# Designing a minibinder against PatD

The target is the heterocyst frequency control protein PatD, from Chroococcales.

Target sequence: MLPSSYKEVYQNFLEALKSLQEAEKLSTEERITAFARVEHMFQNQLLTLTDEELDPNIVSRWLPIQTELHRMFKLLATDWLFLRSSRQVSTQKERLKLFCDRIEQMSKFCRILLEETD

Starting binder: MEEEELSEEEEDEEIDKLFDLMEKYIEALDNGGDPSEISEEILKMVKNNPELAEIFREFLSIFQ

A model of the two together, with the target as the first chain:
Amino acid sequence: MLPSSYKEVYQNFLEALKSLQEAEKLSTEERITAFARVEHMFQNQLLTLTDEELDPNIVSRWLPIQTELHRMFKLLATDWLFLRSSRQVSTQKERLKLFCDRIEQMSKFCRILLEETD
Amino acid sequence: MEEEELSEEEEDEEIDKLFDLMEKYIEALDNGGDPSEISEEILKMVKNNPELAEIFREFLSIFQ
């Protein structure tokens, strides 16, 4: 069972991802702000989580998902750069879809961690 | 001529090519491989294109 402090981190991160996923409805400025929030939470909260206080059985379930979230954040940041580099509206729409699909993938992993520790 | 190819479509096509290489870079890192050949290819591509070079620098900062 994950500690309550870990659950709070994943719940808050999931909320930030949801806000960013609504990027189709956001202005460019709002999208930039929403991504900066996700990036900040990832760097300062999610990355600081360790296995130090976790039972070995919890670590075996948690560590693979946490490792995948680290990989997915690198991909999300790359997708973000790809989206910001769009010149045409049609290209922007295609790249936005890719970006939002990545957010949904990350959100699914966060939900797994929150459900598994119930 | 070619020097005046500043169309938005052509720029997006160049960025698509760069992104394909950047994805290969990530795959090499994730598989425990050596991305050096991929980064050399990217550097040749961006050598005379400051906009693409800046995109690549920002990409590399993701892994810092």
């Amino acid at each position: 069972m994950l500690p309550s402090s870990y659950k709070e981190v994943y719940q808050n991160f999931l909320e930030a991802l949801k806000s960013l996923q609504e990027a189709e409805k956001l202005s460019t400025e709002e999208r930039i702000t929403a991504f900066a929030r996700v990036e900040h939470m990832f760097q300062n909260q999610l990355l600081t989580l360790t296995d130090e206080e976790l039972d070995p059985n919890i670590v075996s379930r948690w560590l693979p998902i946490q490792t995948e979230l680290h990989r997915m954040f690198k991909l999300l940041a790359t997708d973000w750069l790809f989206l910001r580099s769009s010149r045409q509206v049609s290209t922007q729409k295609e790249r936005l879809k890719l970006f939002c699909d990545r957010i949904e993938q990350m959100s699914k992993f966060c939900r797994i961690l929150l459900e598994e520790t119930d | 001529m070619e020097e005046e190819e500043l169309s938005e479509e052509e720029e997006d096509e160049e960025i698509d090519k760069l992104f394909d290489l950047m994805e290969k870079y990530i795959e090499a890192l994730d598989n425990g491989g050596d991305p050096s050949e991929i980064s050399e290819e990217i550097l040749k591509m961006v050598k005379n294109n400051p906009e693409l070079a800046e995109i690549f620098r920002e990409f590399l900062s993701i892994f810092q």

All structures and binding outcomes here are computed predictions, and none is an experimental measurement.

## Step 1: F19->K and I26->T

Q: In the binder's first helix, F19 rests on the target's T78 and F82, and I26 on its L75 and T78. What's the likely effect of F19->K with I26->T?

A: Likely a large loss in binding, so the starting design remains the current lead. The variant cannot be placed on the target with confidence, leaving no contacts to interpret. Making both hydrophobic side chains polar may remove too much nonpolar surface.

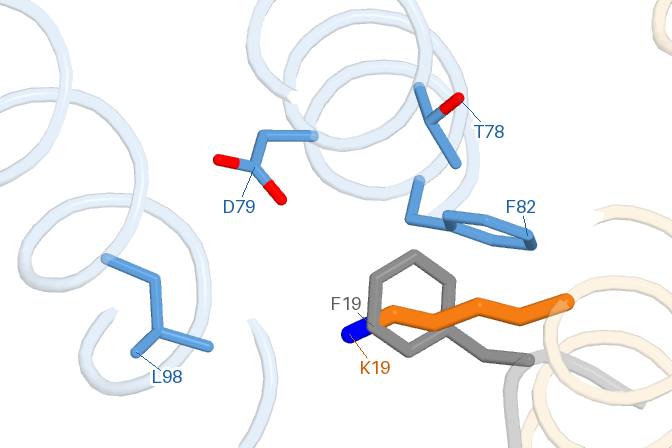
F19->K beside the target's T78, D79 and F82, with the old side chain gray, the new one orange and target residues blue. In every panel, a dashed line is a polar contact in that particular model; the text goes by what most predictions agree on, which may be fewer bonds.

## Step 2: E9->K

Q: The binder's E9, in the first helix, only grazes the target's Q88. Could you tell me whether E9->K is likely to hurt the interaction?

A: No, it probably stays the same, and the mutation is dropped. K9 also just brushes Q88, so its charge seems to matter little.

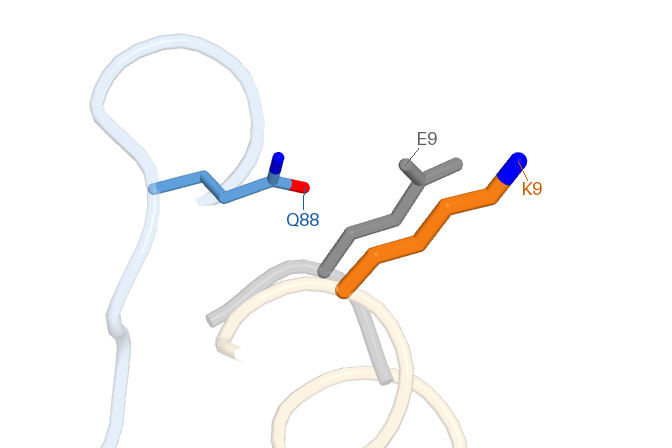
E9->K beside the target's Q88.

## Step 3: F19->K

Q: Return to the binder's F19, lying against the target's T78 and F82. True or false: F19->K alone strengthens predicted binding.

A: False; predicted binding gets weaker, and F19 stays. K19 touches F82 and forms a salt bridge with the target's D79, but leaves T78. The binder's L18 and M22 reach F82, while its E8 and D12 lose contacts with the target's R87. In this setting, the gains apparently fall short of the losses. The setback is smaller than in step 1, suggesting that I26->T adds harm there.

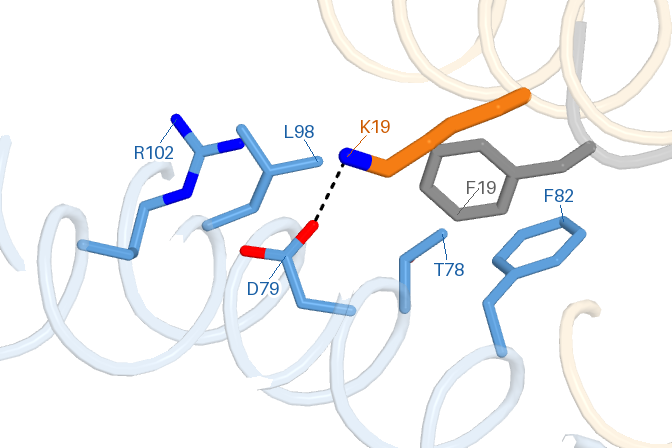
F19->K among the target's T78, D79 and F82.

## Step 4: I55->R and F63->L

Q: In the binder's third helix, I55 meets the target's L81, and F63 its K74. Is the variant with I55->R and F63->L expected to bind more tightly than the current lead?

A: No, about as tightly, and neither is kept. R55 still lies against L81, plausibly using the nonpolar stem of its side chain. L63 hardly reaches K74, and the binder's I62 loses that contact, though new packing along the first helix may compensate.

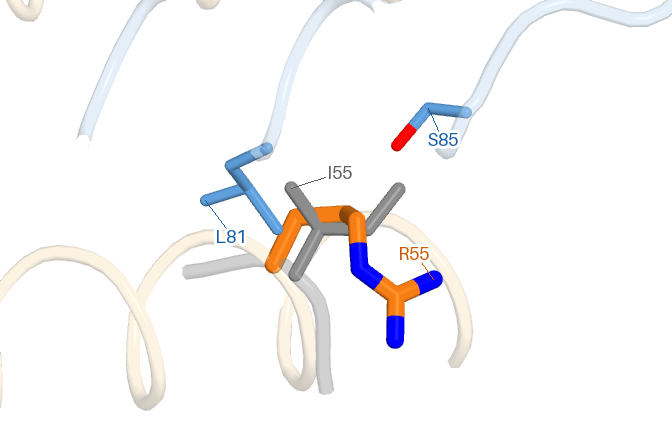
I55->R beside the target's L81 and S85.

## Step 5: E11->K and E58->L

Q: The binder's E11, in the first helix, forms a salt bridge with the target's R87. Its E58, in the third, forms one with R84 and touches L81. What's the likely effect of E11->K with E58->L?

A: Likely no real change, so the current lead stands. Both bridges vanish, and K11 puts positive charge near R87. However, the binder's E8 now pairs with R87, and L58 still meets L81, which may explain the tolerance.

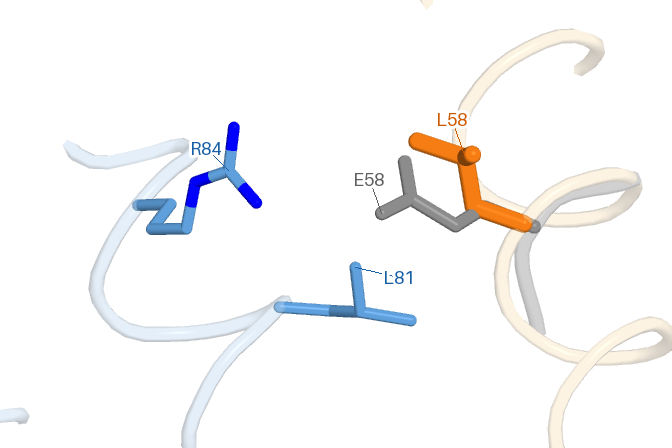
E58->L beside the target's L81 and R84.

## Step 6: E11->D

Q: The binder's E11 both leans on the target's R87 and pairs with its charge. Is E11->D likely to hurt the interaction?

A: No, it probably stays the same, and E11 remains. The shorter D11 has no stable contact with the target, and neighboring contacts rearrange. The original salt bridge again looks dispensable.

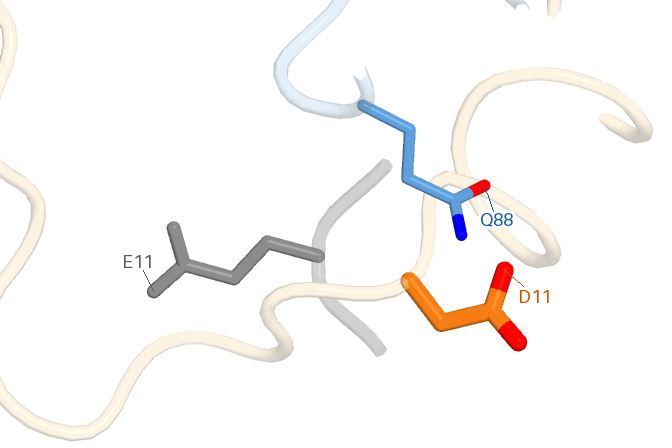
E11->D near the target's Q88, with the old binder superimposed on the new pose.

## Step 7: D16->A and E58->D

Q: The binder's D16, in the first helix, touches the target's F82 and pairs with R95, while its E58 meets L81 and pairs with R84. True or false: D16->A with E58->D strengthens predicted binding.

A: False; predicted binding is essentially unchanged, and both are set aside. A16 only skims F82, and D58 keeps L81, but both salt bridges disappear. Perhaps they contribute little because water competes for the charges.

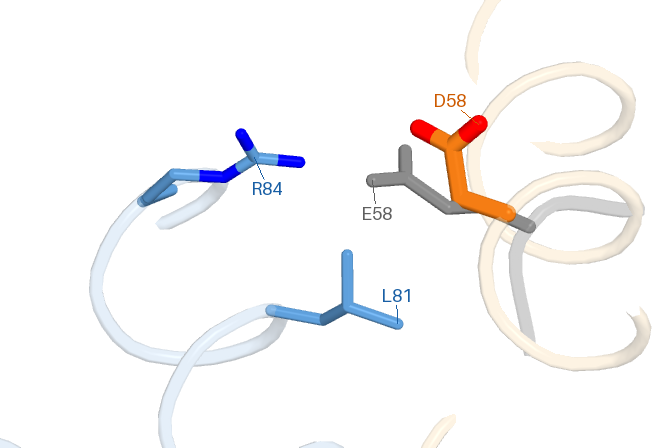
E58->D beside the target's L81 and R84.

## Step 8: F19->L and E58->M

Q: The binder's F19 covers the target's T78 and F82, and its E58 contacts L81 and R84. Should F19->L with E58->M give tighter predicted binding than the current lead?

A: No, about the same, so neither is adopted. The binder shifts, with L19 against the target's F82, S85 and S86, and M58 against L81. Several contacts with the target's R87 go, while the binder's E23 pairs with R95. The new arrangement seems an even trade.

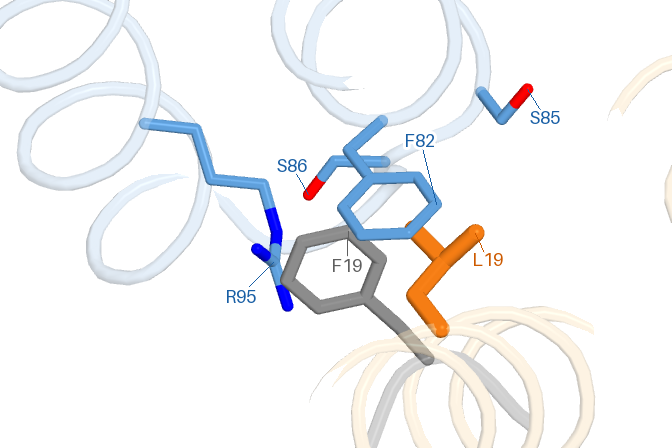
F19->L among the target's F82, S85 and S86, with the old binder superimposed on the new pose.

## Step 9: E8->D and D30->Y

Q: At opposite ends of the binder's first helix, E8 touches the target's R87, and D30 touches R71 and pairs with K74. What's the likely effect of E8->D with D30->Y?

A: Likely no real change, and the current lead holds. D8 keeps the R87 contact. Y30 lies against R71 and K74, so ring packing may replace the lost salt bridge.

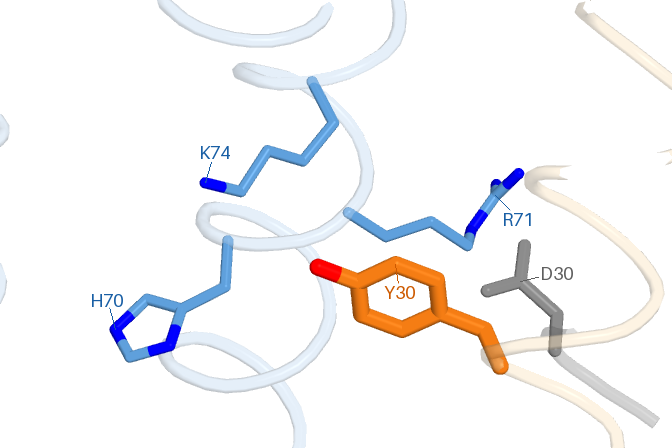
D30->Y beside the target's H70, R71 and K74.

## Step 10: I55->E

Q: The binder's I55 sits against the target's L81. Would you expect I55->E to hurt the interaction?

A: Yes, it likely hurts a great deal, and I55 stays. E55 hydrogen-bonds to the target's S85 but abandons L81. Farther along, the binder's F59 loses the target's T78, and I62 loses K74. Since arginine is tolerated here in step 4, charge as such is probably not the problem. More likely, a carboxylate suits the surface around L81 poorly and unsettles the third helix.

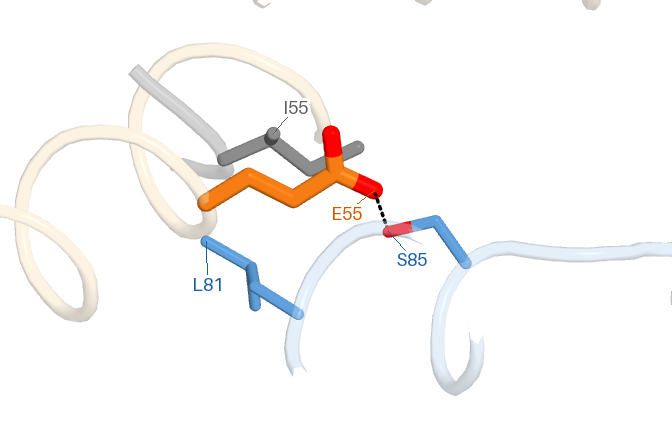
I55->E beside the target's L81 and S85.

## Step 11: E11->F

Q: Consider again the binder's E11 and its salt bridge with the target's R87. True or false: E11->F strengthens predicted binding.

A: True, predicted binding improves, and this variant becomes the current lead. F11 packs against the target's S85 and R87, and the binder's I15 gains contact with R95. An aromatic ring offers arginine a broad face to lie on, which may explain why phenylalanine helps where lysine and aspartate bring no gain.

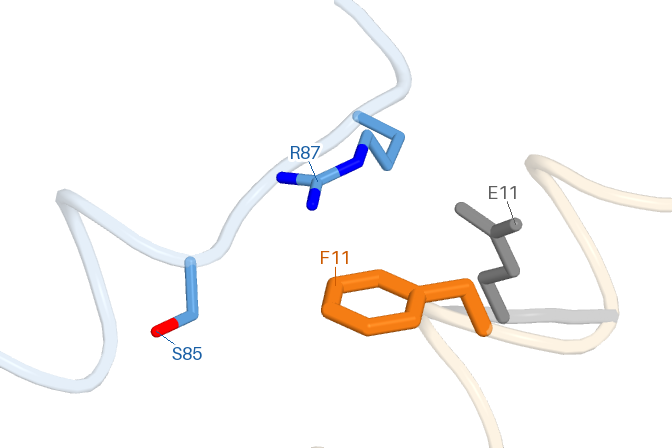
E11->F beside the target's S85 and R87.

## Step 12: I15->A and F19->K

Q: In the current lead's first helix, I15 touches the target's F82, S85 and R95, and F19 its T78, D79 and F82. Is the variant with I15->A and F19->K expected to bind more tightly?

A: Yes, more tightly in the prediction, and it becomes the current lead, with F11 retained. A15 and K19 both touch F82, and K19 forms a salt bridge with D79. The binder's L18, M22 and I55 also close around F82.

F19->K alone is unfavorable in step 3, so context matters. The small alanine may let the helices settle differently, or F11 may steady the contact with the target's R87. No variant separates these possibilities.

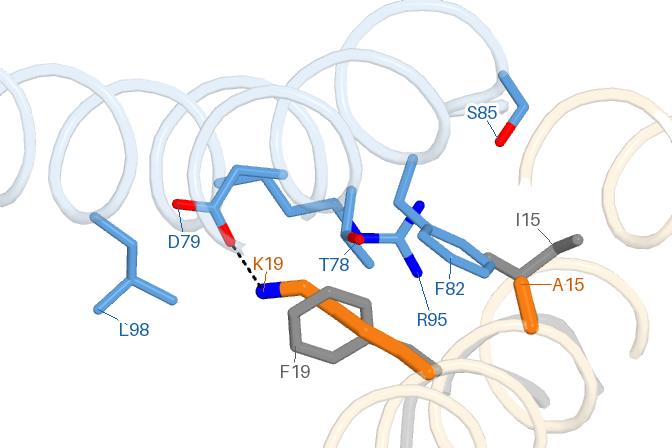
F19->K and I15->A among the target's T78, D79, F82, S85 and R95.

## Step 13: E9->K

Q: The binder's E9 now rests against the target's Q88. What's the likely effect of E9->K in this setting?

A: Likely no real change, so E9 remains. K9 makes the same contact, and the uncharged Q88 seems indifferent to the reversal.

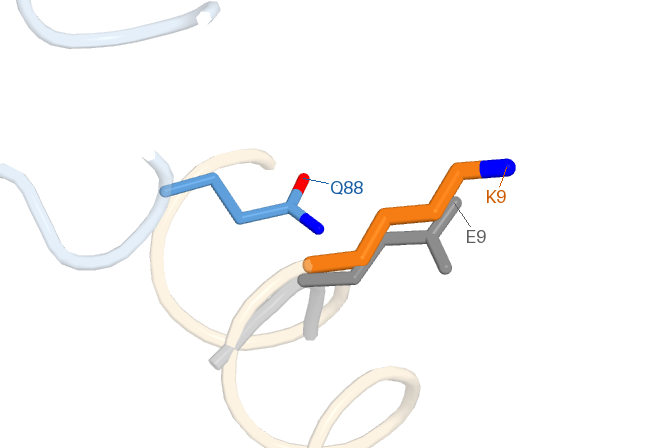
E9->K next to the target's Q88.

## Step 14: M22->L and I55->L

Q: The binder's M22, in the first helix, meets the target's T78 and F82, and its I55 meets L81 and F82. Are M22->L and I55->L together likely to hurt the interaction?

A: No, it probably stays the same, and neither is carried forward. L22 keeps F82 but loses T78, while L55 keeps its partners and adds the target's S85. Both remain hydrophobic, which presumably preserves the fit.

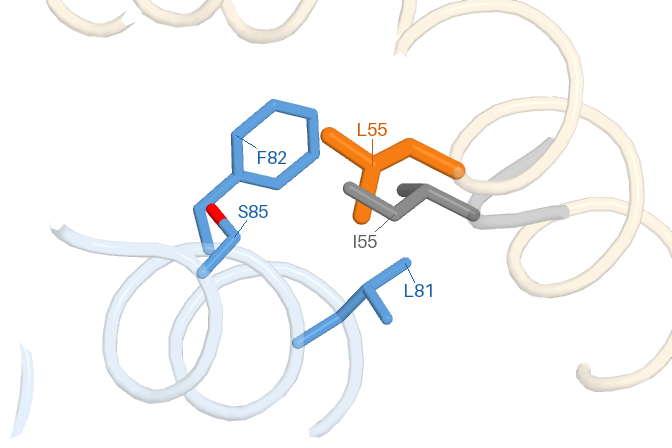
I55->L among the target's L81, F82 and S85.

## Step 15: D30->F

Q: The binder's D30 touches the target's R71 and pairs with K74. True or false: D30->F strengthens predicted binding.

A: False; predicted binding is essentially unchanged, and D30 stays. F30 spreads across the target's T67, H70, R71 and K74. As with tyrosine, wider packing seems only to offset the lost salt bridge.

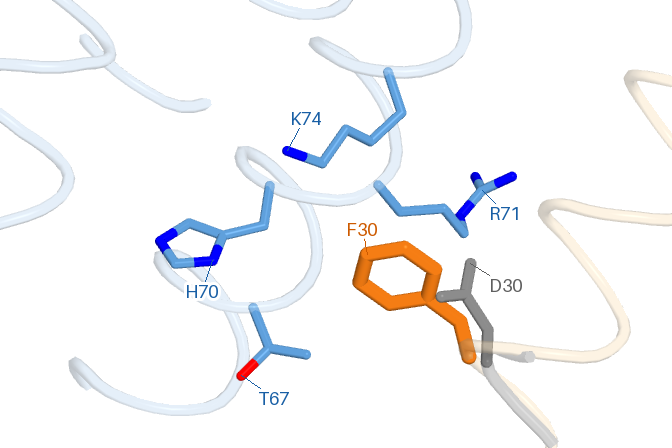
D30->F among the target's T67, H70, R71 and K74.

## Step 16: E8->P

Q: The binder's E8 leans on the target's R87. Is the E8->P variant expected to bind more tightly than the current lead?

A: No, about as tightly, and it is not kept. P8 still touches R87. Proline often fits near the start of a helix, which may be why it is tolerated.

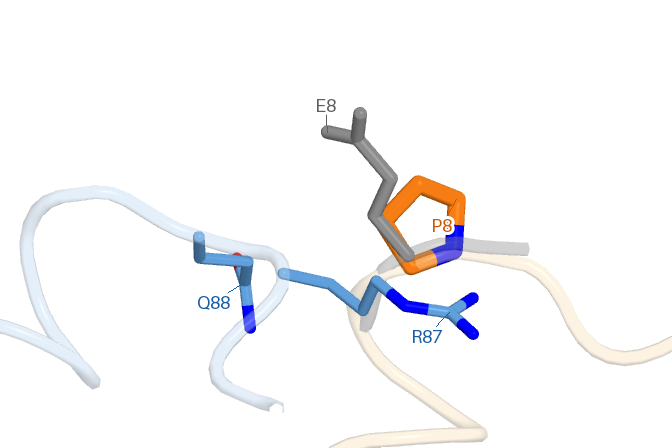
E8->P beside the target's R87 and Q88.

## Step 17: I62->W

Q: Late in the binder's third helix, I62 contacts the target's K74 and A77. What's the likely effect of I62->W?

A: Likely no real change, so I62 remains. W62 reaches the target's A77, T78 and L81, but the binder's M22 and F59 lose T78, and I26 loses L75. The bulky ring appears to gain contact at its neighbors' expense.

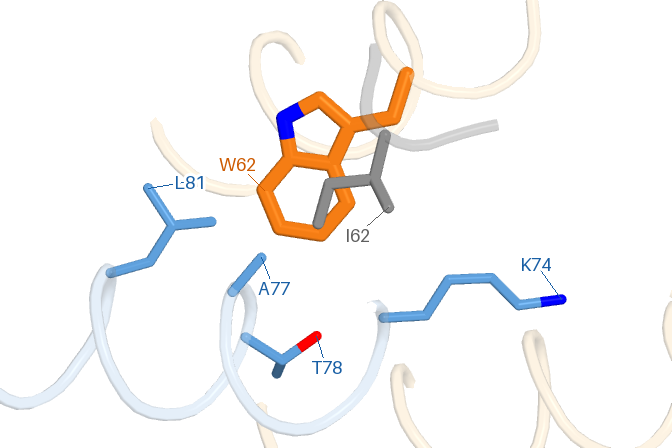
I62->W among the target's K74, A77, T78 and L81.

## The resulting design

The best design overall comes from step 12 and carries E11->F, I15->A and F19->K. Its interface is modelled with confidence, and its predicted binding is far better than that of the starting design.

Final binder: MEEEELSEEEFDEEADKLKDLMEKYIEALDNGGDPSEISEEILKMVKNNPELAEIFREFLSIFQ

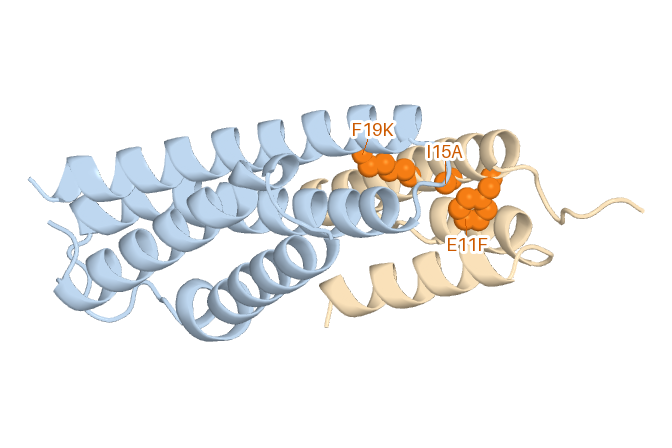
The whole final complex, with the target pale blue, the binder pale orange and side chains that differ from the start as orange spheres.

## What PatD wants from a binder

The predictions favor nonpolar packing along the target's helix from K74 to F82. The binder's A15, L18, M22 and I55 gather around F82, while I26, F59 and I62 cover L75, T78 and A77. Binder position 55 appears to need a side chain that can lie against the target's L81.

At the target's R87 loop, they favor phenylalanine at binder position 11. The binder's D12 hydrogen-bonds to that loop's backbone and to T91, though it is never mutated. Lysine at binder position 19 pairs with the target's D79, but is favored only in the design that also has F11 and A15.

Binder positions 8, 9, 30 and 58 tolerate the replacements tried, and several salt bridges look expendable. The predictions argue against glutamate at 55, against lysine at 19 on its own, and especially against combining that lone lysine with threonine at 26. Extra bulk at 30 or 62 brings no predicted gain.